# Antibody substitutions against the RNA-binding protein KhpA

A loop methionine, gripped between the heavy and light chains of the starting antibody Fv, was the most distinctive residue of this site on the bacterial RNA-binding protein KhpA. All structures and binding outcomes described here were predicted by a model, not measured.

Target sequence: MATEKDQAFLEFVVKELVDNPKDVKVVRAVDEMGVLLTLDISAEDMGKIIGRQGNTAKAIRTLLRVVGMKNNARVNLKINEPEGGKGPASRSVDEAMEDLKV

Starting design: VH: EVQLVQSGAEVKKPGASVKVSCKASGYTFTILAMHWVRQAPGQGLEWIGGINLSKGRIIYRRKFQGRVTMTADTSTSTVYMELSSLRSEDTAVYYCAREFLYFLAYWGQGTLVTVSS VL: DVQVTQSPSSLSASVGDRVTITCRSSQSAQNILGQELLSWYLHKPGKAPQLLIYEASIRASGVPDRFSGSGSGTDFTLTISSLQPEDFATYYCMQKYKGRMTFGQGTKVEIK

The predicted pose of the binder on its target:
């Protein structure tokens, strides 16, 4: 069936920002708390999604809240720790990966 | 409707082990982390650890490292917490709680474990 | 190690009172994505804990609007705008930090 607009928006934005769009995976869960979008991307793309001081990820979260309000839903974003370890990364990316653990 | 149903009360002697189960329903079992939290008599809530099945990650609170093991059976949608080398101070109500985002949104009914000689 | 301290440890108040509970952490609860990984729980004897507030300020589903959360970084507040008889309980804040969860010691709220 049709992908939900919140999930489709996240997938589109993330795939346009990364070098490995085929590795982008979004899992959607819905319950009484709202919508949870859980994002997986390749390890070498993590810095592109987080951005300097997390500013790219913060912008994505802000846009998802607006998309959610248009559809009467609270949309929450979780970015999973990537599989297979880490590539070279800035300090802010290393901090973000520690924040994404379990 | 999300439901977490735990196994019944247990009475154990010091040095024994206990295994508490938490059967989940109402959601896709593998996509959200499950946590264990306890409360000893007269004490506050204490996090024991969490298991994230989709990522294959388990993190234990350091004070329980070496004594606690968390496992899951996806065929029965059940998470287990086993605590070994029991002491009287392990007497507590043990809760499983399912994470939403980074927070404990749904809780089991609790399992009383009593450790006495 | 993260230290999470609530204040006060207990309080007594009348129905209709405004109640404020504070939570202070030794580590910022804000992750690199700007999320505040701080939540509030209500716990009554013989019942499972109940999530009240998540992400510092967002009310969980079904929670009355007299409950509100505020704060950022290391300092957070739970407010009950008009205390009701059913609000007698112990309240906990919890911070998730680097995959580990730490509860405050709890605040017992008693109705006069």
């Amino acid at each position: 069936m049709a992908t939900e607009k919140d999930q489709a928006f996240l997938e589109f934005v993330v795939k346009e920002l990364v070098d490995n769009p085929k590795d982008v995976k979004v899992v959607r869960a819905v319950d009484e708390m709202g919508v949870l979008l859980t994002l997986d991307i390749s390890a070498e793309d993590m810095g592109k999604i987080i951005g300097r001081q997390g500013n790219t990820a913060k912008a994505i979260r802000t846009l998802l809240r607006v998309v959610g309000m248009k559809n009467n839903a609270r949309v929450n974003l979780k970015i999973n720790e990537p599989e297979g370890g880490k590539g070279p990364a800035s300090r802010s990316v290393d901090e973000a990966m520690e924040d994404l653990k379990v | 409707e999300v439901q977490l149903v735990q196994s019944g009360a247990e009475v154990k002697k010091p040095g024994a082990s206990v295994k508490v189960s938490c059967k989940a329903s109402g959601y896709t079992f593998t996509i959200l982390a499950m946590h264990w939290v306890r409360q000893a008599p007269g004490q506050g809530l204490e996090w024991i650890g969490g298991i994230n099945l989709s990522k294959g990650r388990i993190i234990y609170r350091r004070k329980f490292q070496g004594r606690v093991t968390m496992t899951a059976d996806t065929s029965t949608s059940t998470v287990y917490m086993e605590l070994s080398s029991l002491r009287s101070e392990d007497t507590a109500v043990y809760y499983c709680a399912r994470e939403f985002l980074y927070f404990l949104a749904y809780w089991g009914q609790g399992t009383l474990v009593t450790v006495s000689s | 190690d993260v230290q999470v301290t609530q204040s006060p440890s207990s309080l007594s108040a009348s129905v209709g009172d405004r109640v404020t509970i504070t939570c202070r952490s030794s580590q910022s609860a804000q992750n690199i994505l700007g999320q505040e990984l701080l939540s509030w729980y209500l716990h009554k004897p013989g019942k499972a804990p109940q999530l009240l507030i998540y992400e510092a300020s967002i009310r969980a589903s079904g929670v009355p609007d007299r409950f509100s959360g505020s704060g950022s970084g290391t300092d957070f507040t739970l407010t009950i705008s008009s205390l009701q008889p059913e609000d007698f309980a112990t309240y906990y804040c919890m911070q998730k930090y680097k995959g580990r969860m730490t509860f405050g010691q709890g605040t017992k709220v008693e109705i006069k």

Numbering runs sequentially along each chain and follows no antibody scheme. Each round was built on and compared with the reference, the best design up to that point, and substitutions were carried forward only where stated.

## Round 1: heavy-chain Phe100 to Tyr, Tyr102 to Leu, Tyr106 to Val; light-chain Glu55 to Asp

This variant's predicted engagement with the target faded. In CDR-H3, Tyr100 gained a hydrogen bond to target Asn76, but Leu102 no longer lay against target Lys78, and Val106 gave up packing on target Asp31 and Met33 and a hydrogen bond to Glu32. In CDR-L2, the shorter Asp55 lost salt bridges to target Arg61 and Arg74. Reduced reach may explain the decline, though no substitution was isolated.

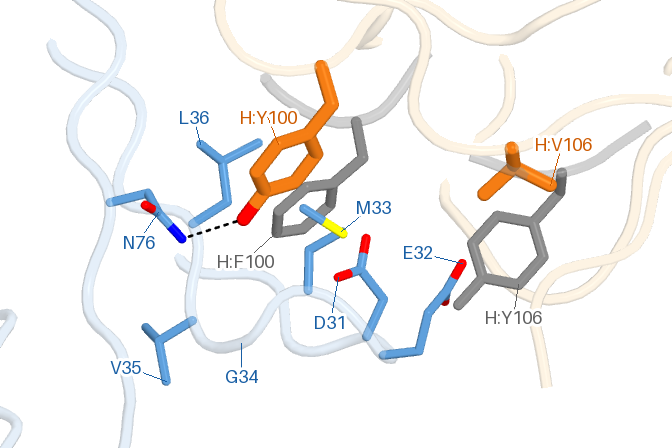
Heavy-chain Phe100 to Tyr and Tyr106 to Val, with old side chains gray, new ones orange, and target residues including Asp31, Glu32, Met33 and Asn76 blue. Here and below, any dashes link polar atoms that lie close in one sampled model; the text follows the consensus of the predictions, so the two can differ.

## Round 2: heavy-chain Ile31 to Asn

This substitution seemed binding-neutral in the model. The CDR-H1 isoleucine had rested on target Val27, which the polar asparagine only grazed, suggesting that this hydrophobic contact contributed little.

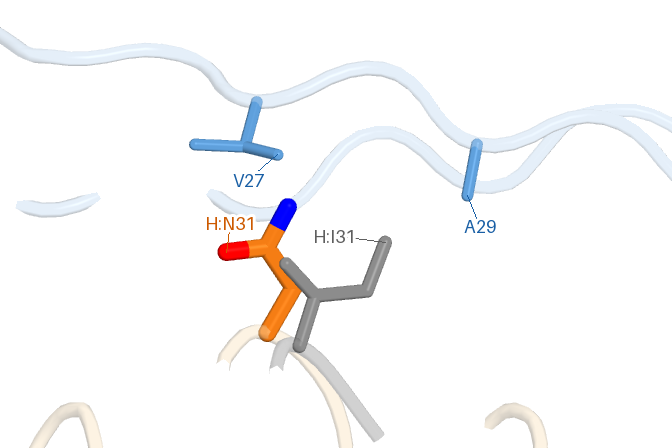
Heavy-chain Ile31 to Asn beside target Val27 and Ala29.

## Round 3: heavy-chain Arg57 to His; light-chain Asn31 to Asp, Ile32 to Trp, Tyr54 to Asn

According to the prediction, this variant bound worse than the reference. In CDR-L1, Trp32 reached target Ile50 and Ala57, but Asp31 placed a negative charge near target Asp99. His57 in CDR-H2 lost the salt bridge to target Glu81, and framework Asn54 kept little of the tyrosine's contact with target Met33. Repulsion and lost contacts may together have outweighed the new packing.

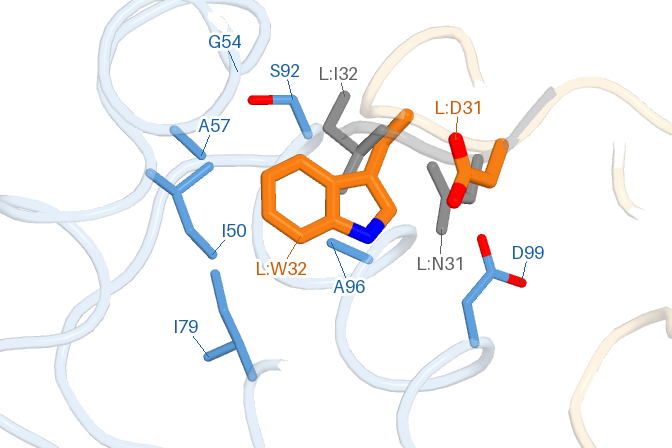
Light-chain Ile32 to Trp and Asn31 to Asp near target Ile50, Ala57, Ala96 and Asp99.

## Round 4: heavy-chain Arg57 to Val

Incorporating valine left predicted affinity about the same. This CDR-H2 position still touched target Val102 but could no longer pair with target Glu81, so that salt bridge appeared dispensable.

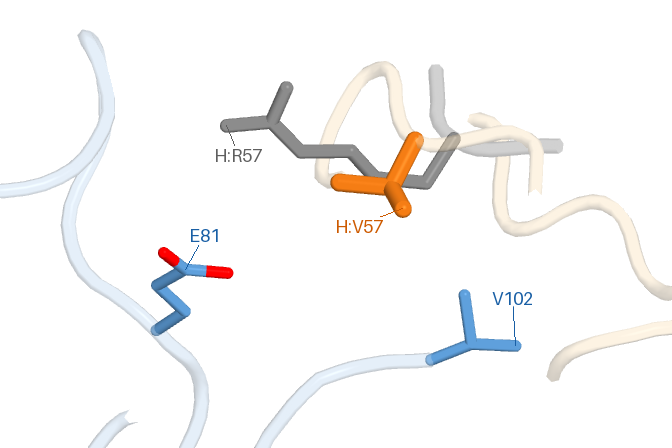
Heavy-chain Arg57 to Val with target Glu81 and Val102.

## Round 5: heavy-chain Phe100 to Trp

The binder carrying this CDR-H3 substitution roughly matched the reference in modelled binding. The larger ring stayed on target Met33 and traded target Asp31 and Leu36 for Asn76. Elsewhere, hydrogen bonds appeared and some packing disappeared, plausibly an even exchange.

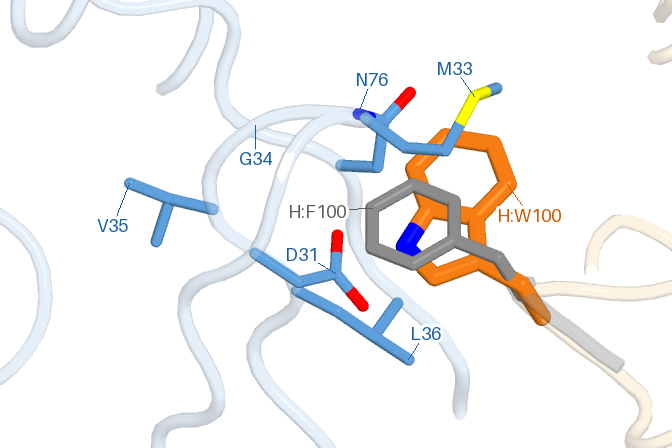
Heavy-chain Phe100 to Trp among target Asp31, Met33, Leu36 and Asn76.

## Round 6: light-chain Leu33 to Lys

With lysine at this CDR-L1 position, computed binding stayed about where it was. Leucine had lain against target Ala57 and Ile79. Lysine contacted target Ile50 and Ile79, hydrogen-bonded to the latter's backbone, and kept its own backbone bond to target Arg61. Its long aliphatic stem may have stood in for leucine.

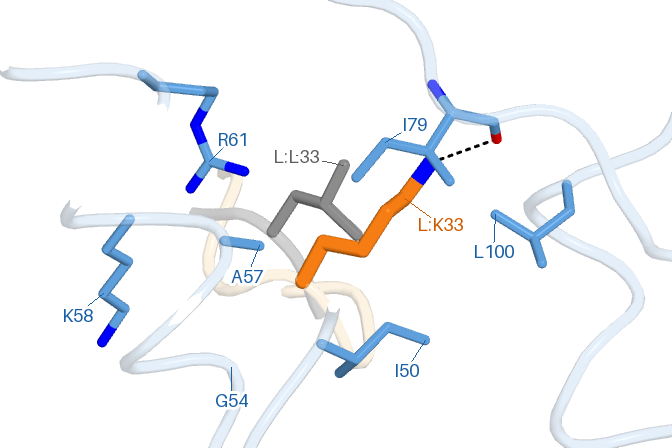
Light-chain Leu33 to Lys near target Ile50, Ala57, Arg61 and Ile79.

## Round 7: heavy-chain Asn52 to Asp, Lys55 to Arg; light-chain Gln35 to Thr, Lys96 to Glu

This variant's engagement was predicted to remain steady. Asp52 in CDR-H2 and Glu96 in CDR-L3 lost contact with target Val102, while Arg55 in CDR-H2 lacked lysine's salt bridge to target Asp40. Thr35 in CDR-L1 hydrogen-bonded to target Arg61 instead of the Leu77 backbone. The pose shifted, and new CDR-H1 packing against target Ala29 may have offset the losses.

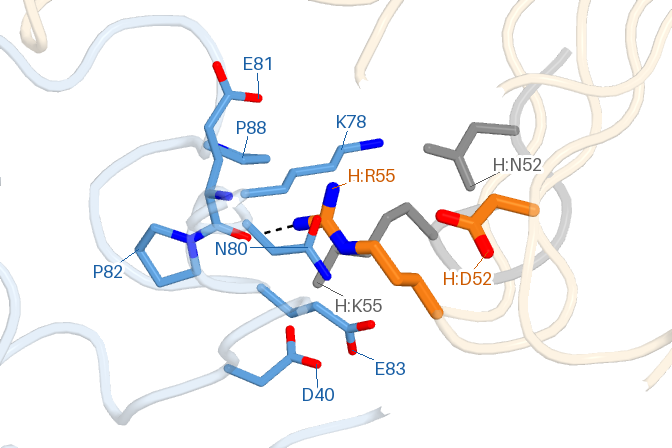
Heavy-chain Lys55 to Arg and Asn52 to Asp near target Asp40, Asn80 and Glu81.

## Round 8: light-chain Leu33 to Phe

Phenylalanine seemed to help modelled binding, and this variant became the reference. It preserved leucine's contacts with target Ala57, Ile79 and Arg61 while extending to target Met46 and Ile50. The flat ring probably filled this hydrophobic patch between helix and strand more completely.

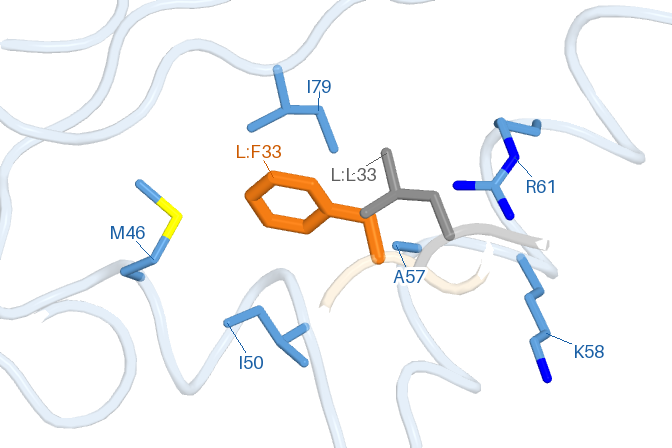
Light-chain Leu33 to Phe among target Met46, Ile50, Ala57 and Ile79.

## Round 9: light-chain Phe33 to Trp

According to the prediction, the tryptophan variant bound worse than the reference. It retained phenylalanine's contacts, reached target Ile49 and hydrogen-bonded to the backbone of target Ile79. The contacts therefore did not explain the decline, although the bulkier indole may have fitted less comfortably.

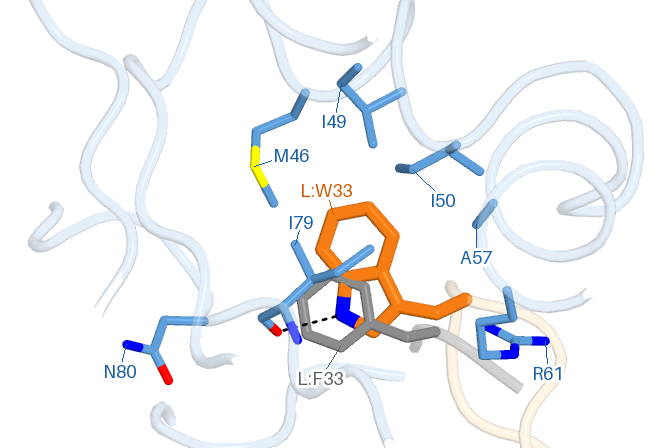
Light-chain Phe33 to Trp with target Met46, Ile49, Ile50 and Ile79.

## Round 10: heavy-chain Leu32 to His, Asn52 to Asp, Lys55 to Arg; light-chain Gln35 to Asn

Incorporating these substitutions boosted predicted affinity, and all were carried into the new reference. In a shifted pose, heavy-chain Arg55 formed a salt bridge with target Glu83 instead of Asp40 and hydrogen-bonded to the Glu81 backbone, chemistry well suited to an acidic loop. Heavy-chain His32 and Asp52 remained marginal to the interface.

Light-chain Asn35 lost glutamine's bond to target Leu77 and only brushed target Arg61, which now bonded to the light-chain Gly34 backbone. No single substitution could be credited, especially as the same CDR-H2 pair had been part of a neutral combination in round 7.

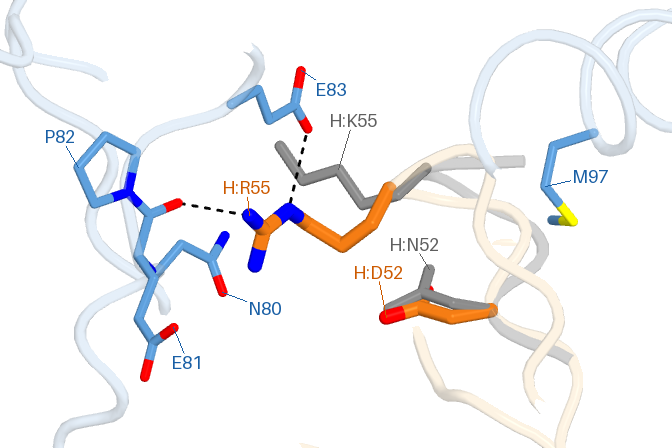
Heavy-chain Lys55 to Arg and Asn52 to Asp near target Asn80, Glu81 and Glu83, with the old binder laid onto the new pose.

## Round 11: heavy-chain Leu53 to Met, Ser54 to Ala, Leu101 to Gly; light-chain Asn35 to Val

The binder carrying these substitutions about equalled the reference in computed binding. In CDR-H2, Met53 lost contact with target Leu100, and position 54 still had no stable partner. Gly101 in CDR-H3 surrendered packing on target Leu36 and Lys78 but kept its backbone bond to the latter. Gains, including light-chain Val35 against target Arg61, may have compensated.

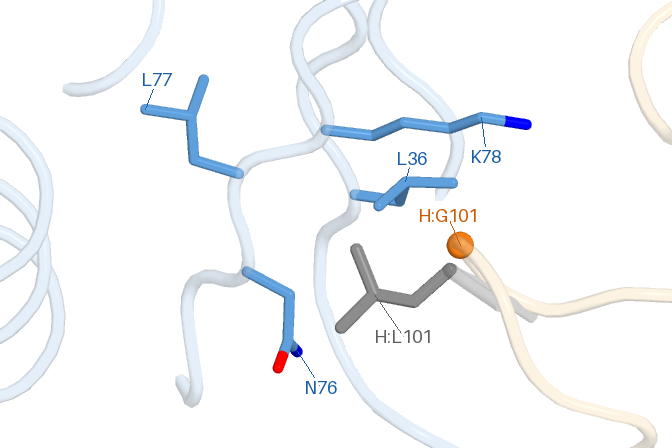
Heavy-chain Leu101 to Gly beside target Leu36 and Lys78.

## Round 12: heavy-chain Ile31 to Val, Gly56 to Val, Tyr102 to Asp; light-chain Asn35 to Trp

With this combination, predicted binding got far worse. Heavy-chain Val31 touched target Val27 instead of Ala29, Val56 in CDR-H2 met target Met97, and heavy-chain Asp102 replaced aromatic packing on target Lys78 with a salt bridge. Light-chain Trp35 covered target Arg61, Leu77 and Ile79, while light-chain Phe33 and Gly34 lost their backbone bonds to that arginine. Crowding of CDR-L1 was one possible cause, and loss of the tyrosine ring another.

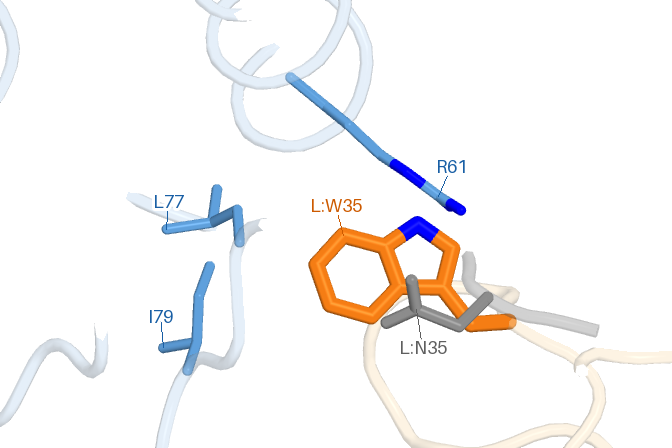
Light-chain Asn35 to Trp with target Arg61, Leu77 and Ile79.

## Round 13: heavy-chain Phe100 to Met, Leu101 to Val, Tyr106 to Phe; light-chain Tyr54 to Gly

This variant's modelled engagement faded sharply. In CDR-H3, Met100 still contacted target Met33, but Val101 lost its backbone bond to target Lys78, and Phe106, lacking a hydroxyl, lost hydrogen bonds to target Asp31, Glu32 and Met33. Light-chain Gly54 abandoned target Met33 and Asn76. The pose moved, and heavy-chain Glu99 and Tyr102 also released target Lys78. These losses probably compounded one another.

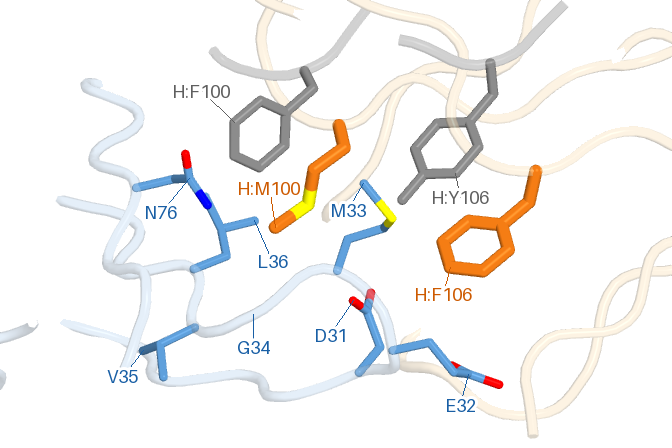
Heavy-chain Phe100 to Met and Tyr106 to Phe around target Asp31, Glu32, Met33 and Asn76.

## Round 14: heavy-chain Ile31 to Asn

On the updated reference, this substitution again seemed neutral for predicted binding. Isoleucine now sat against target Ala29, whereas asparagine only skimmed target Val27, supporting a minor role for this position.

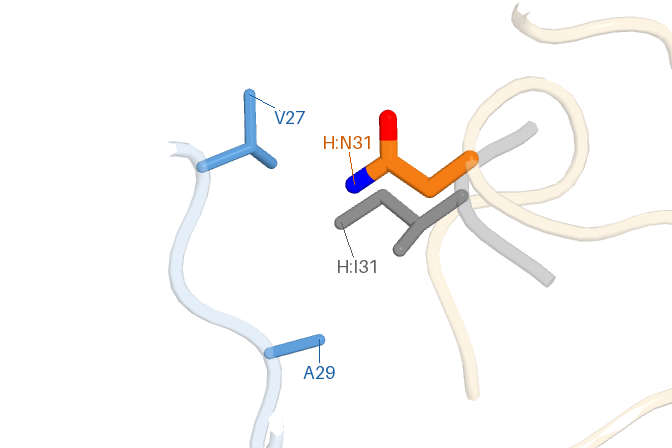
Heavy-chain Ile31 to Asn near target Val27 and Ala29.

## Round 15: heavy-chain Asp52 to Ile, Leu53 to Met, Phe100 to Leu; light-chain Phe33 to Leu

According to the prediction, this variant bound far worse than the reference. Light-chain Leu33 lost target Met46, Ile50, Ile79 and Glu81. On the heavy chain, Ile52 gained target Val102, Met53 left target Leu100, and Leu100 exchanged target Asn76 for Asp31. The pose shifted, and heavy-chain Arg98 lost its salt bridge to target Asp31. Reversing round 8 probably contributed, though its share could not be separated.

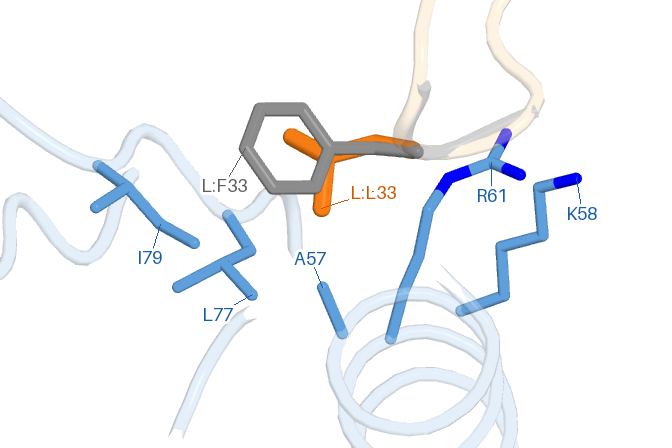
Light-chain Phe33 to Leu near target Ala57, Arg61 and Ile79, with the old binder laid onto the new pose.

## The best design and what KhpA favored

The round 10 design was best overall, with far better predicted binding than the start and a confidently modelled interface. It carried heavy-chain Leu32 to His, Asn52 to Asp and Lys55 to Arg, with light-chain Leu33 to Phe and Gln35 to Asn.

Final design: VH: EVQLVQSGAEVKKPGASVKVSCKASGYTFTIHAMHWVRQAPGQGLEWIGGIDLSRGRIIYRRKFQGRVTMTADTSTSTVYMELSSLRSEDTAVYYCAREFLYFLAYWGQGTLVTVSS VL: DVQVTQSPSSLSASVGDRVTITCRSSQSAQNIFGNELLSWYLHKPGKAPQLLIYEASIRASGVPDRFSGSGSGTDFTLTISSLQPEDFATYYCMQKYKGRMTFGQGTKVEIK

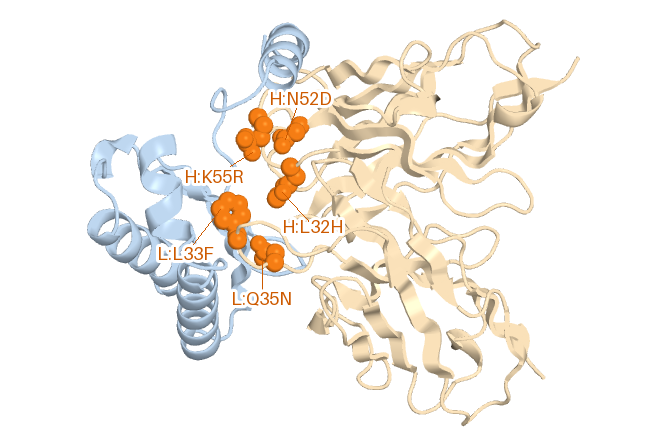
The final complex, with the target pale blue, the binder pale orange and side chains that differ from the start as orange spheres.

The predictions most clearly favored phenylalanine at light-chain 33, against target Met46, Ile50, Ala57 and Ile79, with the CDR-L1 backbone bonded to target Arg61. Around target Met33, they favored an aromatic ring at heavy-chain 100 and hydrogen-bonding tyrosines at heavy-chain 106 and light-chain 54, although that evidence came mostly from combined substitutions. The preferred pose also held target Lys78 with heavy-chain Glu99, Tyr102 and the backbone of 101, and paired heavy-chain Arg98 and Arg55 with target Asp31 and Glu83, respectively.

Heavy-chain 31 and 57 tolerated the single substitutions tried. The predictions argued against tryptophan in place of light-chain Phe33 and, less directly, against a bulky residue at light-chain 35, an acid beside target Asp99, or stripping the rings and hydroxyls around target Met33.